Mutational analysis of a minibinder against a Rudanella FAD-binding oxidoreductase

The binder covers a surface of the Rudanella FAD-binding oxidoreductase made largely of loops, one of them glycine-rich and bearing a phenylalanine, with charged side chains on the neighbouring strands and helix. The binder itself is a helical protein of 94 residues. All structures and outcomes here are computed predictions, and nothing has been measured in a laboratory.

Target sequence: MLRIGFLGLCLVGSSLAGFGQKATVKRTPKTASSPLTYKGRVITVTSGGGFTGRSTSYSLQDDGRLYGKRSTDAGYALLGKQSAPNTRRVFWSLEDRCKIKTTQFDNPGNMYKAVSWRKGKEEYTVTWGSPKDSVPDSYEKFYSAFMATIPANMRLKK

Starting binder sequence: SKKKKIIEKLLKKYLKLFSKYFKDKELLDLVKDFVATATKILKTKGDDEALKLLKDKSEDELDDYKEFVKEHPKYNNKEVLKILEDIIKVAKEN

Structure prediction before any mutation:
């Protein structure tokens, strides 16, 4: 039972760190409908890099609102709202199964995935993609499960 | 498995083909990274998980390449496109 509901998964966050990348999370005061200004918990999954260097992010707030943003977009778009039970499962999976708050893993490679958890100024990020080192398996599973909750018609095109 | 071996051959062909037509070190490094990552998945994951991950990563690679060549038409190559499409086809067919 428990094994099924949580997919046994985890991982990794915003990669705005380091020289040569966007290093700083910009917090701009906005309405409560923006993941940048939202005061509750926010999970963001990102994929990016490659030939274009572009990225796509999906942000789930703990009130269930789901936003998306491509690196080429001016801002976040509200995509829809996840059910309360599924939202709780996603947050529990990243917090308790993946243990993002105590995981240190930042190996982006040229094509990367990232998962982040944020509440206010508190943020944890895990980034992977490099063949040099493997992210804990739970993070690939978390990423896949997170993406599976997004209907195809809500997904941003690259 | 048979699918894993077919994909391994296609990955080698992808790298060889790309290196034949494109001499840009940065672009070749991206392809080498993709091939290394995909090969590690094939060697370390069970068949079903490996094929699912390979399908996802190869779709991302193909989409990224297609967007790139819109801005850089000189890198557009039908054989490169075909190899990526073939990897995806093998990874998603059962």
């Amino acid at each position: 039972m428990l094994r099924i509901g949580f997919l046994g998964l985890c991982l990794v966050g915003s990669s705005l760190a380091g020289f040569g990348q966007k290093a700083t999370v910009k917090r701009t005061p906005k309405t409560a409908s923006s993941p940048l200004t939202y005061k509750g918990r926010v999970i963001t999954v990102t994929s990016g890099g490659g030939f274009t260097g572009r990225s796509t992010s999906y942000s789930l707030q703990d009130d269930g609102r789901l936003y998306g943003k491509r690196s080429t977009d001016a801002g976040y778009a509200l995509l829809g709202k996840q059910s309360a039970p599924n939202t709780r499962r996603v947050f529990w999976s990243l917090e308790d199964r993946c243990k993002i708050k105590t995981t240190q893993f930042d190996n982006p490679g040229n094509m990367y995935k990232a998962v982040s958890w944020r509440k206010g100024k508190e943020e944890y990020t895990v980034t992977w993609g490099s063949p040099k080192d493997s992210v804990p398996d739970s993070y690939e599973k978390f990423y896949s499960a997170f993406m599976a909750t997004i209907p195809a018609n809500m997904r941003l095109k690259k | 498995s048979k699918k894993k071996k077919i994909i391994e051959k296609l990955l080698k062909k992808y790298l060889k083909l790309f290196s034949k037509y494109f001499k840009d070190k940065e672009l070749l490094d991206l392809v080498k990274d993709f091939v290394a990552t995909a090969t590690k998945i094939l060697k370390t994951k069970g068949d079903d998980e490996a094929l699912k991950l390979l399908k996802d990563k190869s779709e991302d690679e193909l989409d990224d390449y297609k967007e790139f060549v819109k801005e850089h038409p000189k890198y557009n190559n039908k054989e490169v496109l075909k190899i990526l499409e073939d990897i995806i086809k093998v990874a998603k067919e059962n």

In the starting model, binder residues F18, L27, L30, V31, E61, D64, Y65 and F68, drawn from three helices, surround target F51. Further out, binder K45, D60 and E67 form salt bridges with target D137, K158 and R54, respectively. Each variant is built from and compared with the working design, meaning the best design up to that point.

(1) D29S/K40R performs on a par with the starting design in silico and is not kept. On binder helix 2, D29 only grazes target N110, and serine makes no lasting contact. Binder K40 hydrogen-bonds to target S134 and the backbone of P131. Arginine gives up the S134 bond but keeps the other and packs against P131, suggesting that either long, positive donor can serve.

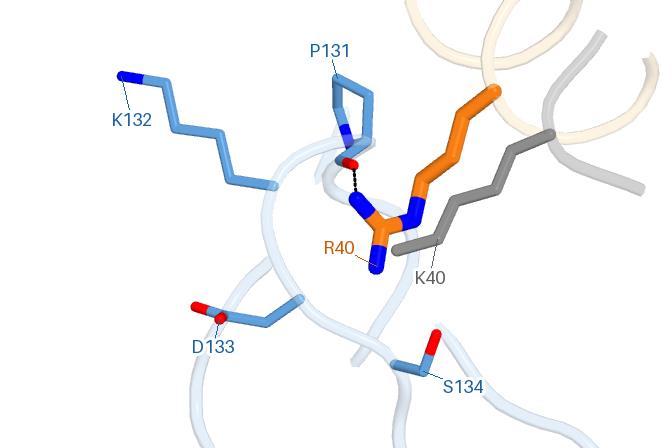
Binder mutation K40R is shown near target P131 and S134, with the old side chain in gray, the new one in orange and target residues in blue. The close-ups each come from a single predicted structure, whose polar contacts are dashed; the text goes by what most predictions agree on, which may be fewer bonds.

(2) E49R/D60N underperforms by a wide margin and is discarded. Both positions lie on binder helix 3, where E49 has no stable partner on the target and D60 pairs with target K158. The variant cannot be placed reliably on the target. Neutralizing the D60 salt bridge is a plausible cause, although the charge reversal at position 49 may contribute.

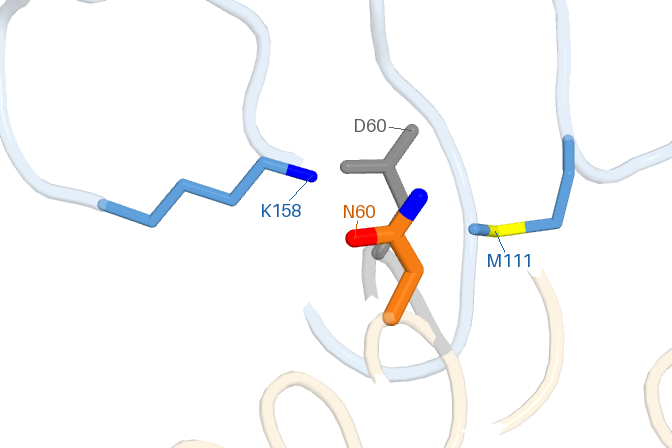
Binder mutation D60N is shown with target M111 and K158.

(3) With K45E/E67H, the binder again underperforms severely, and its binding mode becomes uncertain. K45, in a binder loop, originally pairs with target D137, which a glutamate would be expected to repel. Binder E67 on helix 3 pairs with target R54 and rests against K158, and histidine lacks its negative charge. Either change could account for the decline.

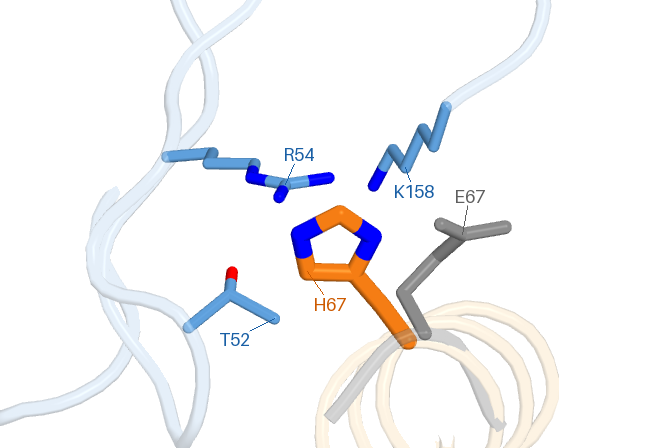
Binder mutation E67H is overlaid on the earlier design's pose beside target T52, R54 and K158.

(4) K40I underperforms the working design in silico. No dependable model of the complex emerges, but an isoleucine side chain cannot donate the hydrogen bonds that lysine makes to target P131 and S134. Given the tolerance of arginine, this position appears to prefer a long polar donor.

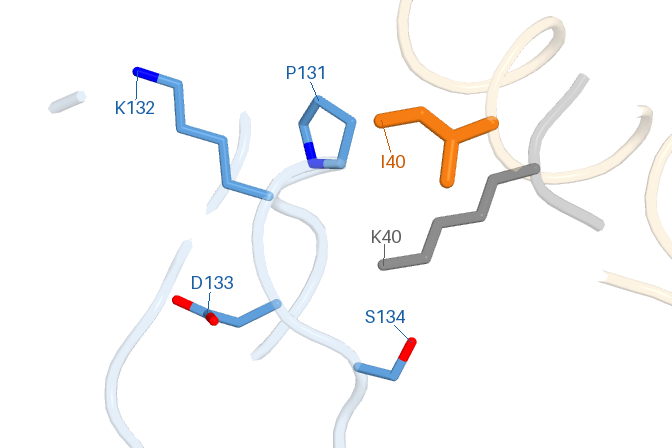
Binder mutation K40I is shown beside the target loop from P131 to S134.

(5) L30G/K40E falls far below the working design. Binder L30 on helix 2 normally lies against target G50, F51 and N110, and glycine removes that side chain altogether. Glutamate meanwhile replaces the donor at position 40 with an acid. The variant has no trustworthy placement, and the two effects cannot be separated.

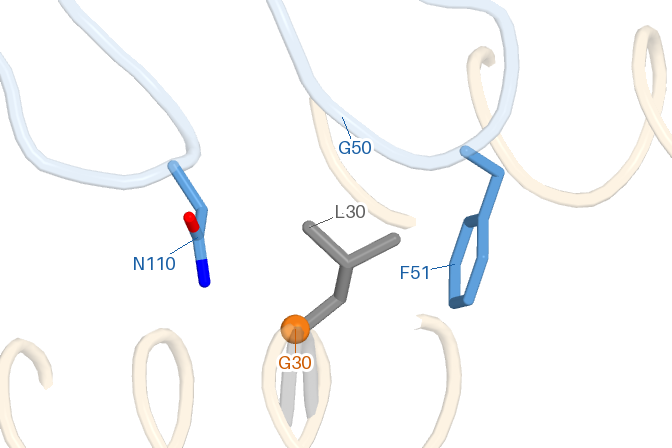
Binder mutation L30G is superimposed on the earlier design's pose with target G50, F51 and N110.

(6) L53R makes no appreciable difference, so the starting sequence remains the working design. Leucine on binder helix 3 just brushes target E140, and arginine brushes both D137 and E140 without forming a salt bridge. Elsewhere, binder D33 loses its hydrogen bond to the backbone of target N110. Merely placing a positive charge near these acids seems insufficient.

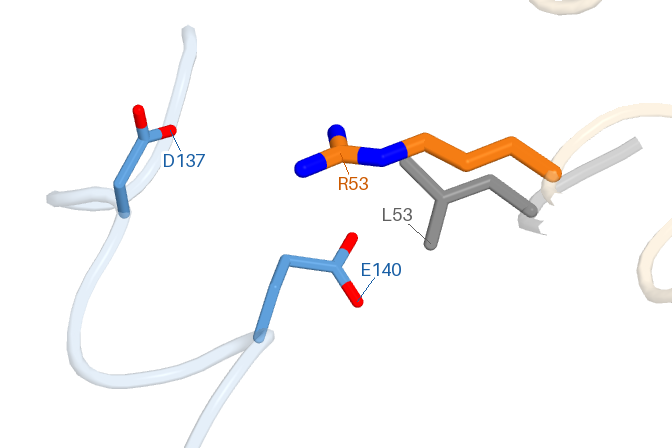
Binder mutation L53R is shown with target D137 and E140.

(7) E61M strongly outperforms the starting sequence in silico and becomes the working design. Glutamate on binder helix 3 lies against target F51, whereas methionine contacts both F51 and M111. The likely benefit is that a flexible nonpolar chain replaces a charge that is costly to bury beside hydrophobic groups. Binder D64 also gains packing against target T52, and binder D33 shifts its hydrogen bond from the backbone of target N110 to the side chain.

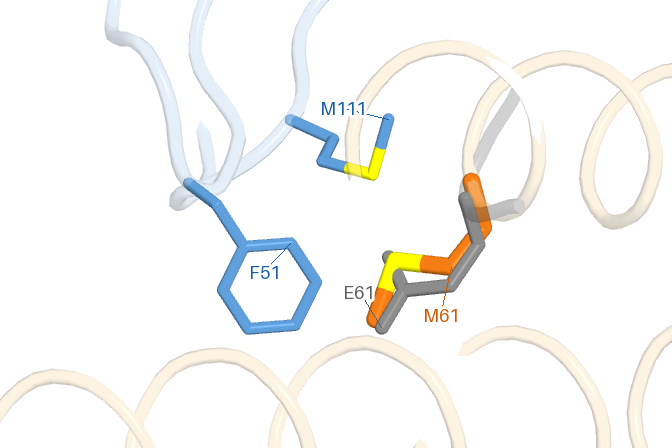
Binder mutation E61M is shown with target F51 and M111.

(8) The conservative mutation D64E underperforms and is dropped. Aspartate on binder helix 3 packs against target G50, F51 and T52, and hydrogen-bonds to the F51 and T52 backbone and the T52 side chain. Glutamate retains those bonds and adds a salt bridge to target K158, but it loses the F51 packing, and binder E67 loses its bridge to target R54. The shorter acid apparently fits this loop more closely.

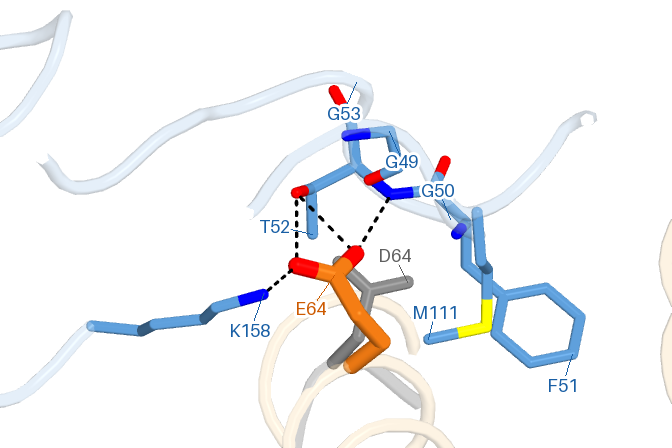
Binder mutation D64E is shown with target G49 through G53, M111 and K158.

(9) L30Y underperforms heavily in silico. Tyrosine meets the same target residues as leucine, namely G50, F51 and N110, and binder D33 even regains its bond to the N110 backbone. The contacts therefore do not explain the loss. One possibility is that a bulky ring with a polar hydroxyl fits poorly so close to the target loop.

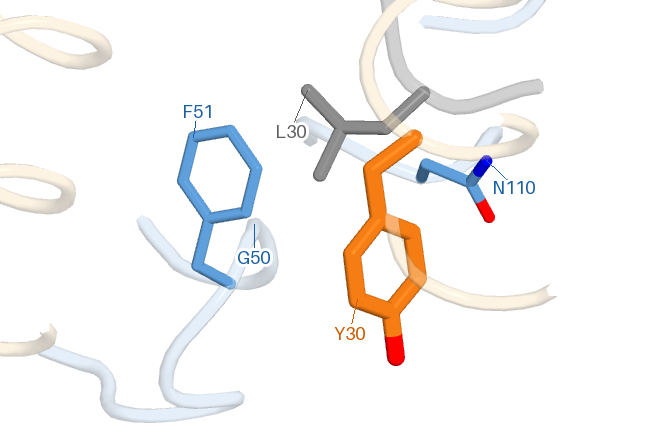
Binder mutation L30Y is shown with target G50, F51 and N110.

(10) The pair E49D/M61H underperforms and is not retained. Binder position 49 has no persistent target contact with either acid. Histidine at 61 still touches target F51 but no longer reaches M111, and packing is also lost between binder D64 and target T52 and between binder E67 and target K158. These changes point to the loss of methionine, though the variant does not isolate it.

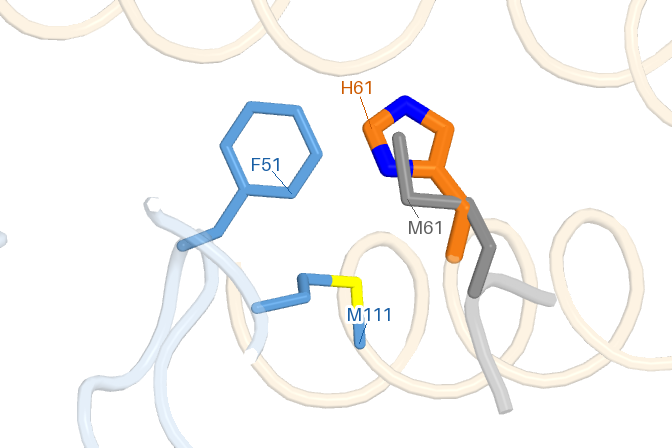
Binder mutation M61H is shown with target F51 and M111.

(11) L30F also underperforms, though less severely than L30Y. Phenylalanine preserves the contacts with target G50, F51 and N110, so no missing interaction accounts for the result. The two aromatic variants together suggest that a ring is the wrong shape for this space and that a hydroxyl adds a further cost.

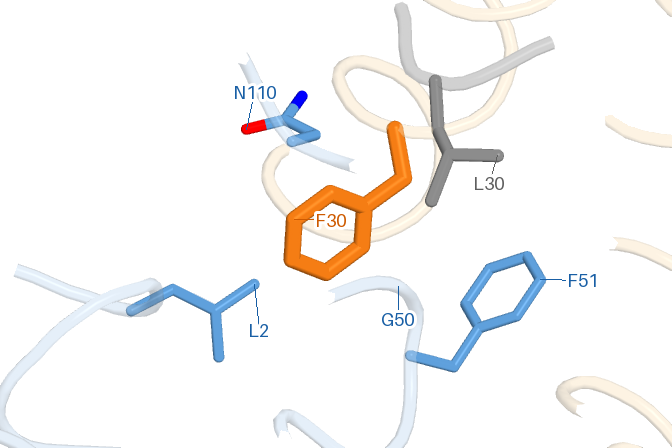
Binder mutation L30F is shown with target L2, G50, F51 and N110.

(12) E49N comes out level with the working design, which stays unchanged. Neither glutamate nor asparagine engages the target consistently, so removing the negative charge at this binder position appears to matter little.

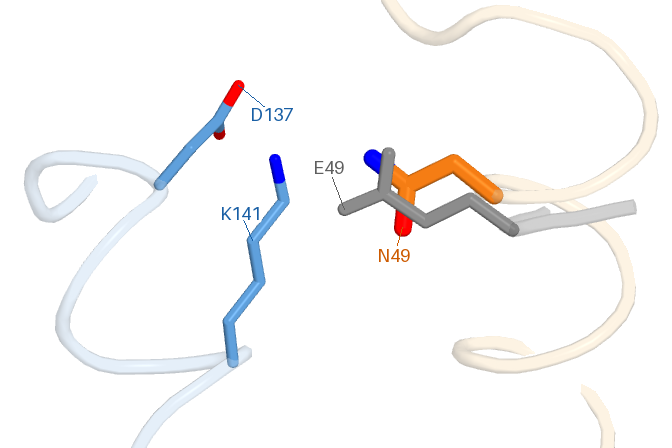
Binder mutation E49N is shown with target D137 and K141.

(13) L27Y/L30I outperforms the working design in silico, and both helix 2 mutations are carried forward alongside E61M. Binder Y27 packs against target F51 as leucine did, and I30 keeps the contacts with target G50, F51 and N110. Because the partners are unchanged, a closer fit around F51 is only an inference, and neither mutation can be credited alone.

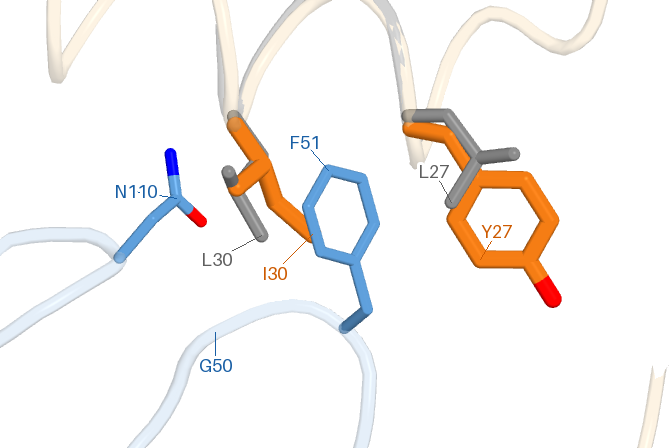
Binder mutations L27Y and L30I are shown with target G50, F51 and N110.

(14) I30S/L53F underperforms drastically and yields no credible bound arrangement. Serine is small and polar, and it probably cannot replace the packing of binder I30 against target G50, F51 and N110. Phenylalanine also adds bulk where binder L53 now rests against target E140. The result resembles that of the glycine variant at position 30, but a second mutation clouds both cases.

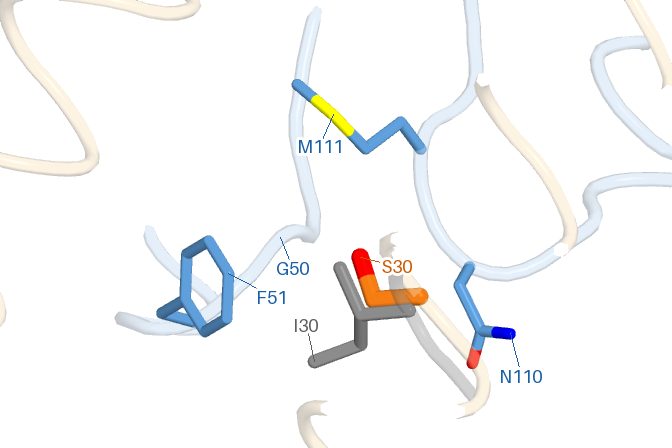
Binder mutation I30S is overlaid on the earlier design's pose with target G50, F51, N110 and M111.

(15) E49D/K70E outperforms the working design and replaces it. On binder helix 3, E49 only skims target K141, D49 makes no stable contact, and position 70 makes none before or after. The gains appear at binder E67, which now packs against target T52 and forms a salt bridge with target R70. A more negative helix may suit this basic patch, but the effect seems indirect and is not assigned to either mutation.

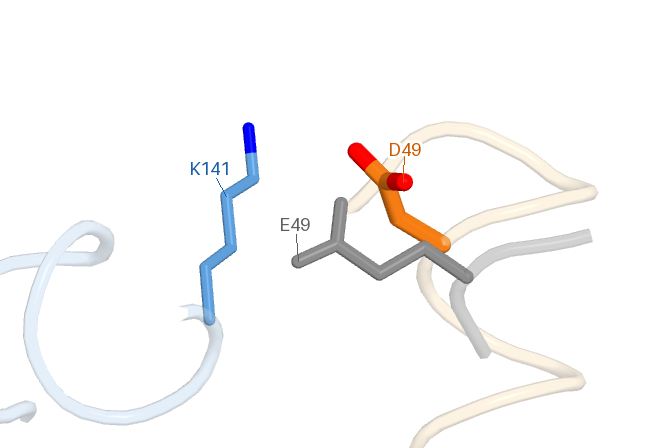
Binder mutation E49D is shown with target K141.

(16) T37L/D56T underperforms by a large margin in silico. In the working design, T37 on binder helix 2 hydrogen-bonds to the backbone of target G129, while D56 on helix 3 has only marginal contact with target S144. The variant's position on the target is unresolved. Losing the threonine hydroxyl is the more obvious liability, although this pair cannot establish it.

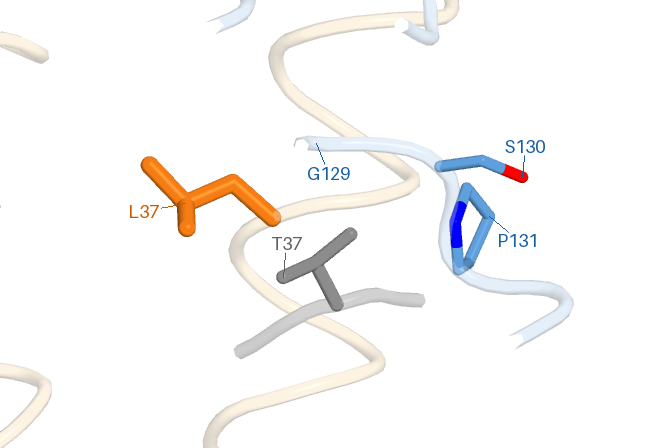
Binder mutation T37L from the double variant is overlaid on the earlier design's pose with target G129, S130 and P131.

(17) T37L alone also underperforms sharply, again without a reliable placement. This mutation is therefore sufficient for a large loss. Leucine cannot bond to the backbone of target G129 as threonine does, and its greater size may also crowd the loop.

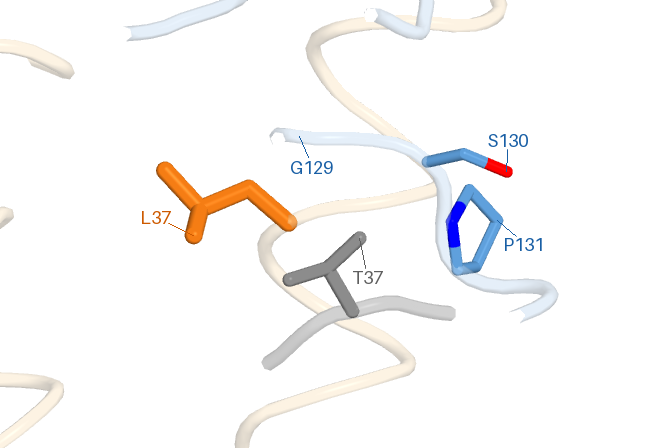
The single binder mutation T37L is overlaid on the earlier design's pose with target G129, S130 and P131.

(18) I41K/D56T greatly underperforms the working design and is rejected. I41 on binder helix 2 has no regular target contact, whereas lysine forms a salt bridge with target E140 as binder K57 loses its own bridge to that residue. Binder position 56 trades a glancing contact with target S144 for one with K113, and binder E67 gains packing against target R54. The new ion pair may simply displace an existing one while removing a nonpolar residue that supports the binder's fold, but D56T could also contribute.

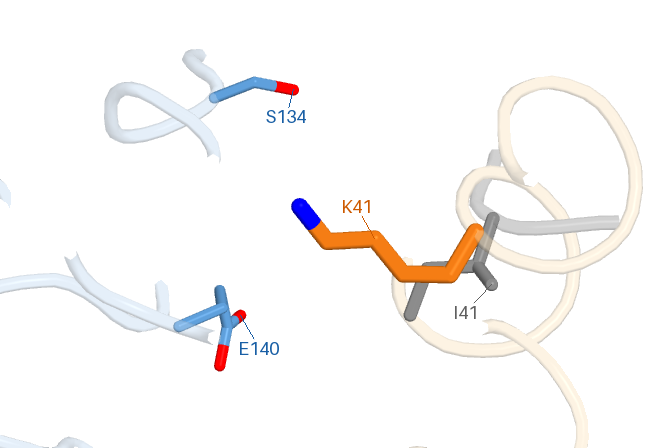
Binder mutation I41K is shown with target S134 and E140.

The best design overall is variant 15, which carries L27Y/L30I/E49D/E61M/K70E. It far outperforms the starting design in silico, and its interface is predicted with confidence.

Final binder sequence: SKKKKIIEKLLKKYLKLFSKYFKDKEYLDIVKDFVATATKILKTKGDDDALKLLKDKSEDMLDDYKEFVEEHPKYNNKEVLKILEDIIKVAKEN

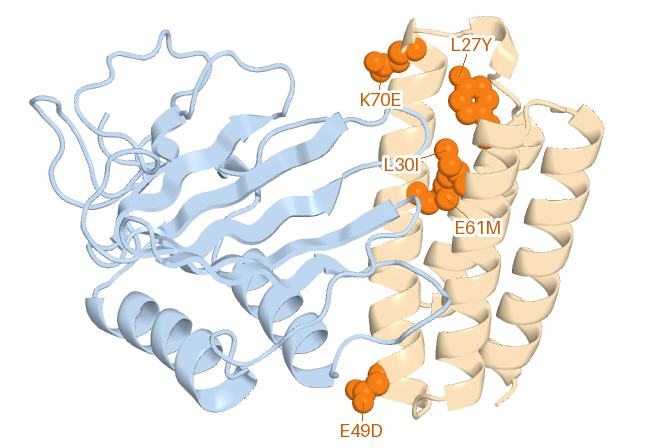
The whole final complex is shown with the target in pale blue, the binder in pale orange and the side chains that differ from the start as orange spheres.

The predictions favor a binder that encloses target F51 in a largely nonpolar pocket, built here from F18, Y27, I30, V31, M61, Y65 and F68. The clearest gain comes from methionine in place of glutamate at binder position 61, where it also reaches target M111. Position 30 does best with a medium-sized aliphatic side chain, either leucine or isoleucine. Aromatic rings there fare worse, as do the double variants containing glycine or serine.

Around this pocket, the models favor polar side chains matched in length to the target loops. Binder D64 bonds to target F51 and T52, binder T37 to the G129 backbone, and lysine or arginine at binder position 40 to the P131 backbone. At the rim, binder K45 and K57 meet target D137 and E140, while binder E67 and E71 face target R54, with E67 also reaching target R70. Predicted binding suffers when positions 37 or 40 become nonpolar, when the acid at 64 is lengthened, and in variants that remove rim salt bridges. A new salt bridge is no assurance of better predicted binding if an existing one is lost along the way.